Substitutions in a minibinder against an Acidithiobacillus DUF4325 protein

The starting design was a three-helix minibinder of 71 residues, modelled against a DUF4325 domain-containing protein from Acidithiobacillus. All structures and binding outcomes described here were computed, and none came from measurement.

Target sequence: MTTSTGIFRVRMRSQFPMATRLNGMDAREYLLSMLREHDVVVLDFENSAPTPSFADECVGRLAQTLGFGSFKSRIRMANVPSPAKPLIKHVVMRRTREVAVP

Starting binder sequence: MSEEEFDRAWRRWLEGDEEEPGPGSLTAEEVRRLLEEFARAFRKIGEEPEDDDREWFRFYEEEYRELRRRR

This is the structural model for those sequences.
């Protein structure tokens, strides 16, 4: 739906331990399940940074799975600490470039 | 998608459509708090950093030293 129910907010800090690759994988599975039921999912980091391995496994691989186009249109981020933005950008860029084929 | 195209799309998406003033607004304190938050997260769950984590820790530690030197 295009109402408030079509946008679902996930409080990342509250819902997940934002460290380790394994926990990132669990978080990614949850986000994918929410995307099956909502048009847009907002990743609210609550001014808290994921560790690099969590960020790659959760956010980077999410972008890889969706493709950057869908990721851009269906995933929103909120309250990302400024120093964590280069990290998140990097993992998303790396993973979406890895799926490119000649 | 080119790197330039990605950077432009990413800035609009992550930071909104607002104009970004020149150099970054990061402070040494912000970077130090980030590194402390990483360490605390691993301690809280009883896990050790992985290779990716350690690479980024080195990057942020160098950034912290550089920002502190500017002050």
């Amino acid at each position: 739906m295009t109402t408030s129910t079509g946008i679902f907010r996930v409080r990342m800090r509250s819902q997940f331990p934002m460290a380790t690759r394994l926990n990132g994988m669990d978080a990614r599975e949850y986000l994918l399940s929410m995307l099956r039921e909502h048009d847009v999912v907002v990743l609210d980091f609550e001014n808290s940074a994921p560790t690099p391995s969590f960020a790659d496994e959760c956010v980077g691989r999410l972008a890889q799975t969706l493709g950057f186009g869908s990721f851009k249109s269906r995933i929103r981020m909120a309250n990302v600490p400024s120093p964590a933005k280069p990290l998140i950008k990097h993992v998303v860029m790396r993973r979406t470039r890895e799926v490119a084929v000649p | 998608m080119s790197e330039e195209e990605f950077d432009r799309a990413w800035r609009r998406w992550l930071e909104g459509d607002e104009e970004e003033p020149g150099p970054g607004s990061l402070t040494a304190e912000e970077v130090r708090r980030l590194l402390e938050e990483f360490a605390r997260a691993f301690r809280k769950i009883g896990e050790e950093p992985e290779d990716d984590d350690r690479e980024w820790f080195r990057f942020y530690e160098e950034e912290y030293r550089e920002l502190r030197r500017r002050r």

Helix 1 of the binder laid F6, W10 and W13 across a surface that included target F68, F71, I88 and V92. Helix 2 met the target loop from S48 to T51 through E37 and F38. In helix 3, binder D52 and D53 made polar contacts with target R21 and S53, respectively, while W56 and Y60 faced the target helix bearing P83, L87 and H90. Each round tested one substitution against the best design so far, called the reference.

In round 1, with D53E in place, the target was predicted to be engaged about as well as by the reference. The longer carboxylate kept the hydrogen bonds to the side chain and backbone of target S53, and exchanged packing against target P52 for a hydrogen bond to T51. The starting design remained the reference.

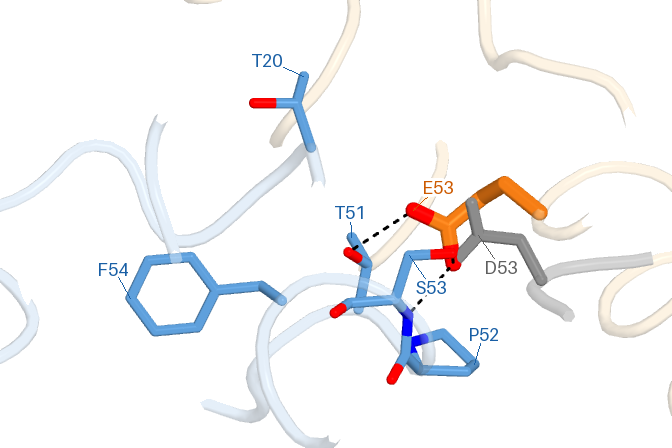
D53E near target T20, T51, P52, S53 and F54, with the old side chain in gray, the new one in orange and target residues in blue. The close-ups each come from a single predicted structure, whose polar contacts are dashed; the description keeps to bonds found in a majority of the models.

In round 2, the Y60I binder was predicted to bind far more loosely. The tyrosine in helix 3 had hydrogen-bonded to the backbone of target P83, which an isoleucine side chain cannot do. The variant could not be placed reliably on the target, so the missing bond was only a plausible cause.

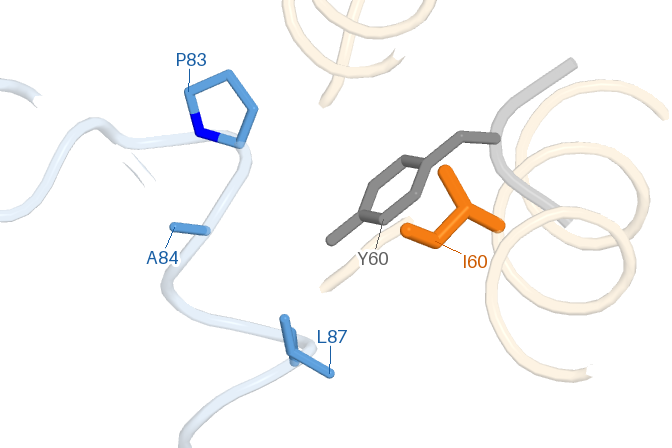
Y60I beside target P83, A84 and L87.

The computed outcome of round 3, L34I, was a wash. This helix 2 residue kept its contact with target P83 and also reached A49 and A84. Either aliphatic shape appeared to suit the site, and leucine was retained.

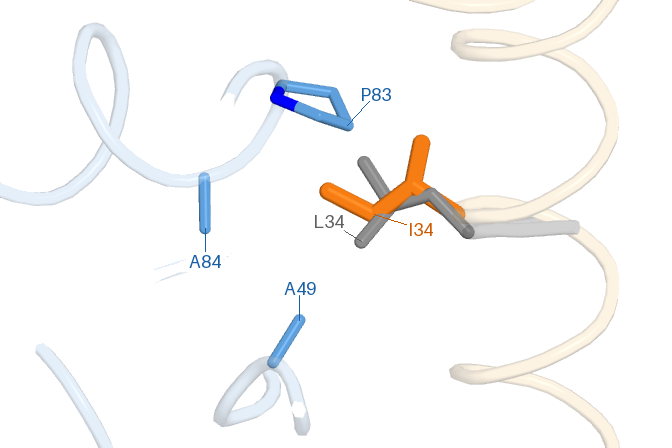
L34I with target A49, P83 and A84.

Calculations in round 4 indicated that W56L strongly disfavored complex formation. The tryptophan had rested against target P52, L87 and H90, and the leucine variant yielded no dependable binding arrangement. A smaller side chain probably could not span that surface.

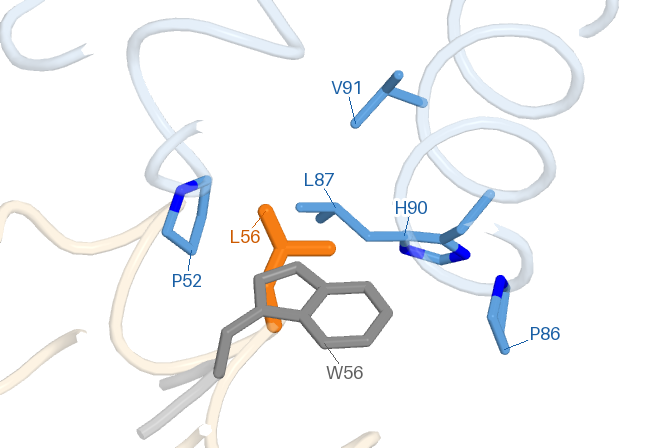
W56L among target P52, P86, L87, H90 and V91.

With Y60L in round 5, modelled engagement was far poorer than for the reference. As with isoleucine, the position of the binder became uncertain. The two results suggested that aliphatic bulk could not replace tyrosine near target P83, although they did not separate the role of the hydroxyl from that of the ring.

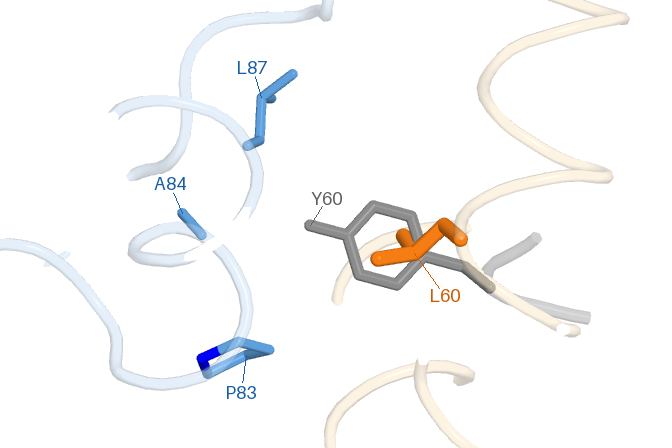
Y60L, overlaid on the earlier design's pose, near target P83, A84 and L87.

In round 6, the L14Q binder was expected to bind much like the reference. The helix 1 leucine had touched target M77 and K85, whereas glutamine made no lasting contact. That packing seemed to contribute little, and the substitution was not adopted.

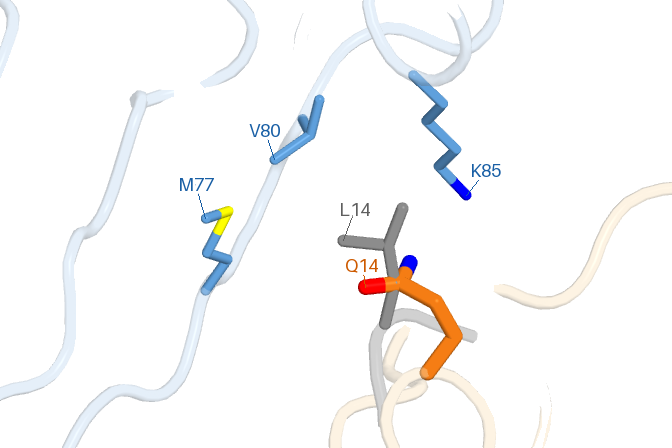
L14Q with target M77, V80 and K85.

The predicted result of round 7, E47Q, was a loss. Glutamate, in the loop before helix 3, had lain against target T20, which glutamine only grazed. Binder E50 also lost its hydrogen bond to the backbone of target R21, and binder F42 lost contact with target A19. Removing the charge may have changed how this region settled.

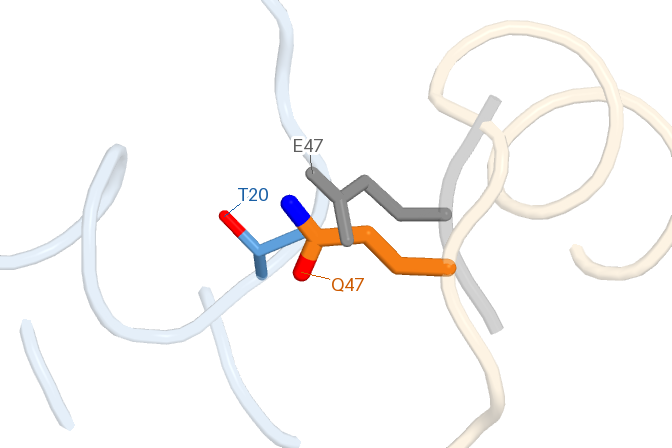
E47Q beside target T20.

In round 8, the calculations showed W56Y strongly disfavoring the complex. Tyrosine still met target P52, L87 and H90, although binder W13 lost packing against target I75 and R76. The local contacts did not explain so large a loss. Taken with W56L, it suggested a need for the size and shape of the indole ring.

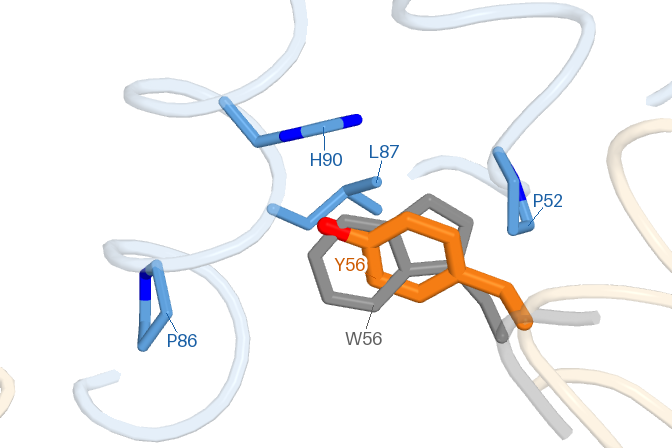
W56Y among target P52, P86, L87 and H90.

With L26I in round 9, predicted engagement was about equal to that of the reference. Both isomers, in the loop after helix 1, contacted target S82 and P83, so the position of the branch appeared unimportant. Leucine stayed.

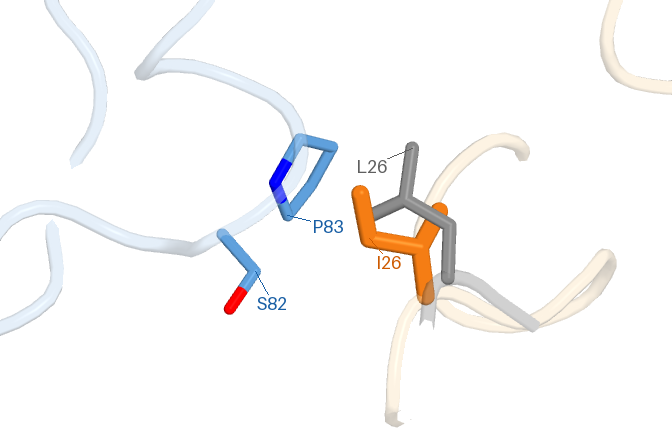
L26I next to target S82 and P83.

The E37A binder of round 10 was predicted to hold the target more loosely. From helix 2, glutamate had packed against target S48 and hydrogen-bonded both to it and to the backbone of A49. Alanine, short and nonpolar, kept none of this. No other contacts changed, making these interactions the likely source of the difference.

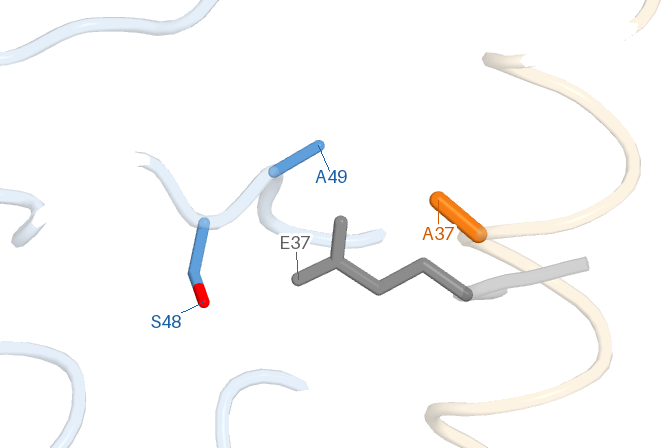
E37A with target S48 and A49.

For W10A in round 11, the computed outcome was essentially a tie, and the reference stood. The helix 1 tryptophan had covered target I88, K89 and V92, while alanine touched only F68. Binder W13 gained contact with target V92, which may have partly compensated, though it lost its hold on target I75.

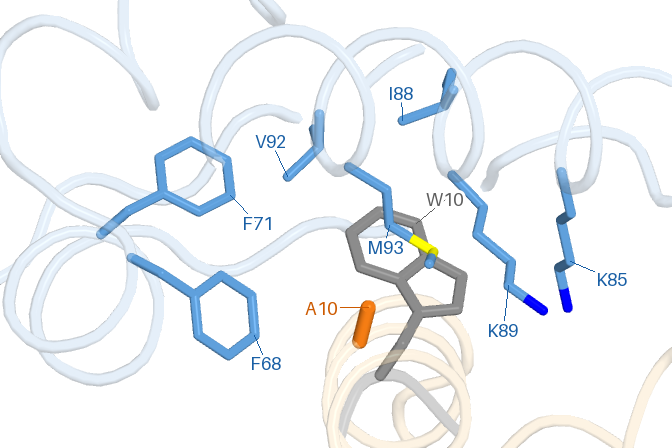
W10A near target F68, I88, K89, V92 and their neighbors.

Calculations in round 12 indicated that E30F worked strongly against complex formation. This helix 2 glutamate had scarcely reached target P83. Phenylalanine settled onto target S82 and P83, while binder L26 lost contact with both. The ring may therefore have displaced existing packing, at a cost that new contacts elsewhere did not repay.

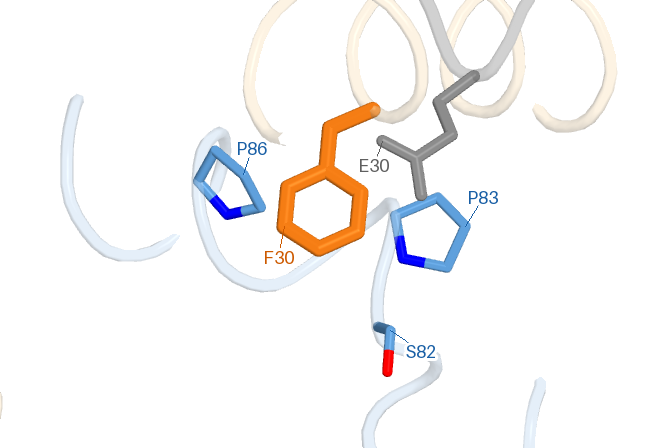
E30F near target S82, P83 and P86, with the old binder overlaid on the new pose.

With D52F in round 13, the target was predicted to be engaged better than by the reference. The helix 3 aspartate had formed a salt bridge with target R21 but also sat close to the like charge of target D56. Phenylalanine gave up the bridge and packed against target P52, D56 and V91, while binder W56 and F57 gained contacts with target P86 and P52, respectively. Relief of repulsion and added nonpolar packing probably outweighed the lost ion pair. The D52F design became the reference.

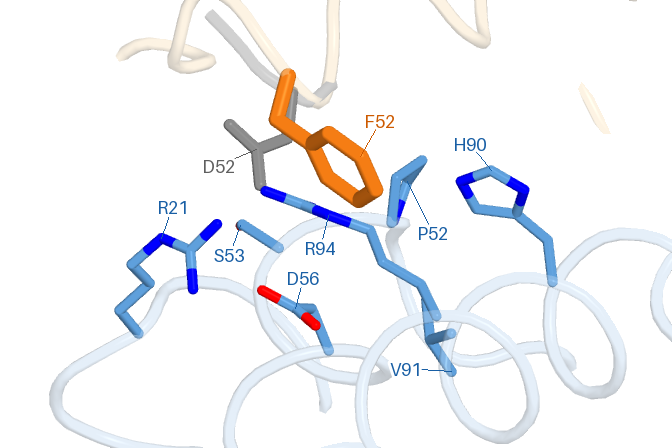
D52F among target R21, P52, S53, D56, H90, V91 and R94.

In round 14, adding W13Y gave a binder predicted to bind more tightly. In helix 1, tyrosine preserved the packing against target F71, K72 and I75 and the hydrogen bond to the I75 backbone. It lost the contact with target M77 and the bond to the K72 backbone. The smaller ring may have fitted more comfortably, but the contacts alone did not account for the gain. D52F+W13Y was carried forward as the reference.

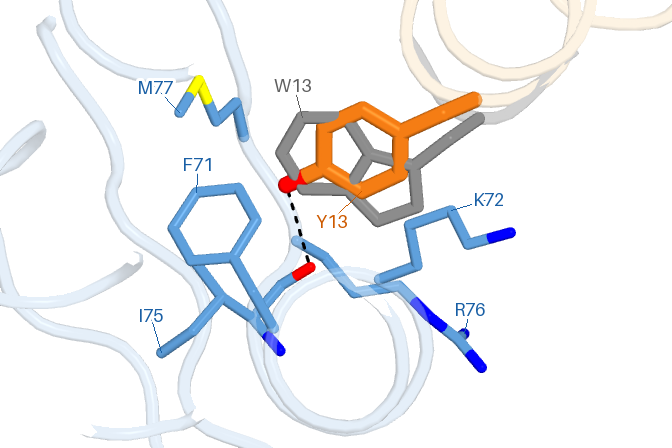
W13Y with target F71, K72, I75, R76 and M77.

The modelled outcome of round 15, D53T, was a large loss. Threonine still touched target P52 and hydrogen-bonded to the side chain of target S53, but no longer to its backbone. Binder E37 also lost its bond to target S48. Since glutamate had kept the backbone bond and been tolerated in the starting design, a carboxylate able to reach that backbone seemed important.

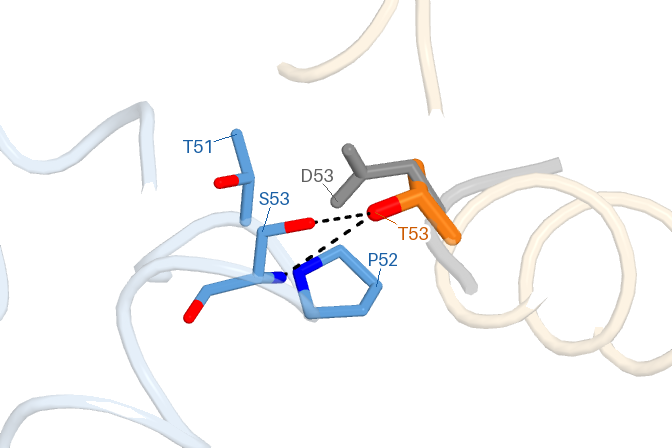
D53T beside target T51, P52 and S53.

In round 16, calculations indicated that D7Q disfavored complex formation. The salt bridge from this helix 1 aspartate to target K89 became a hydrogen bond from a neutral amide. With other contacts unchanged, the loss of charge attraction was the likely cause.

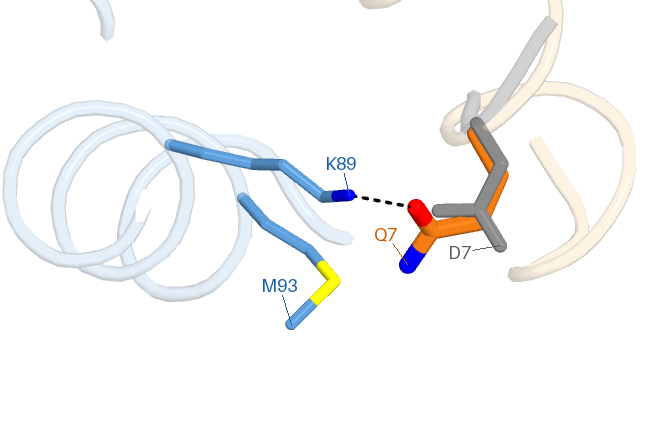
D7Q with target K89 and M93.

The best design overall was D52F+W13Y, which had a confidently modelled interface and was predicted to bind better than the starting design.

Final binder sequence: MSEEEFDRAWRRYLEGDEEEPGPGSLTAEEVRRLLEEFARAFRKIGEEPEDFDREWFRFYEEEYRELRRRR

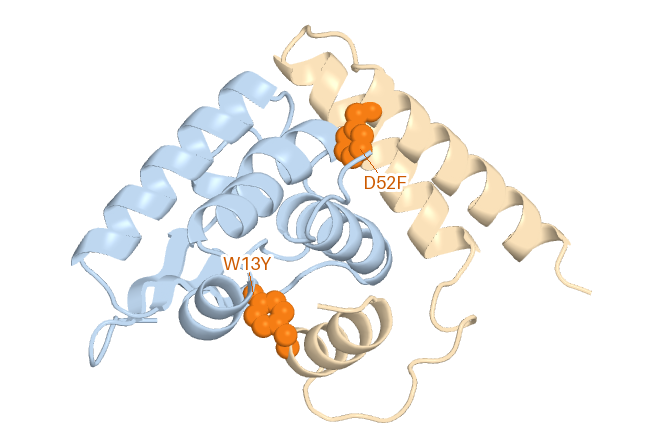
The whole final complex, with the target in pale blue, the binder in pale orange and the side chains of D52F+W13Y as orange spheres.

Taken together, the predictions favored an aromatic face on binder helix 3: tryptophan at 56 against target P52, L87 and H90, tyrosine at 60 by the target P83 backbone, and phenylalanine in place of aspartate at 52, beside target D56. They also favored acidic side chains at binder 53 for target S53, at 37 for target S48 and A49, at 47 by target T20, and at 7 for target K89. Tyrosine was preferred to tryptophan at binder 13, against target F71, K72 and I75. Binder positions 10, 14, 26 and 34 each tolerated the one substitution tried. The predictions argued against shrinking W56, making Y60 aliphatic, removing the favored carboxylates, or placing a bulky ring at binder 30, where L26 already covered the target surface.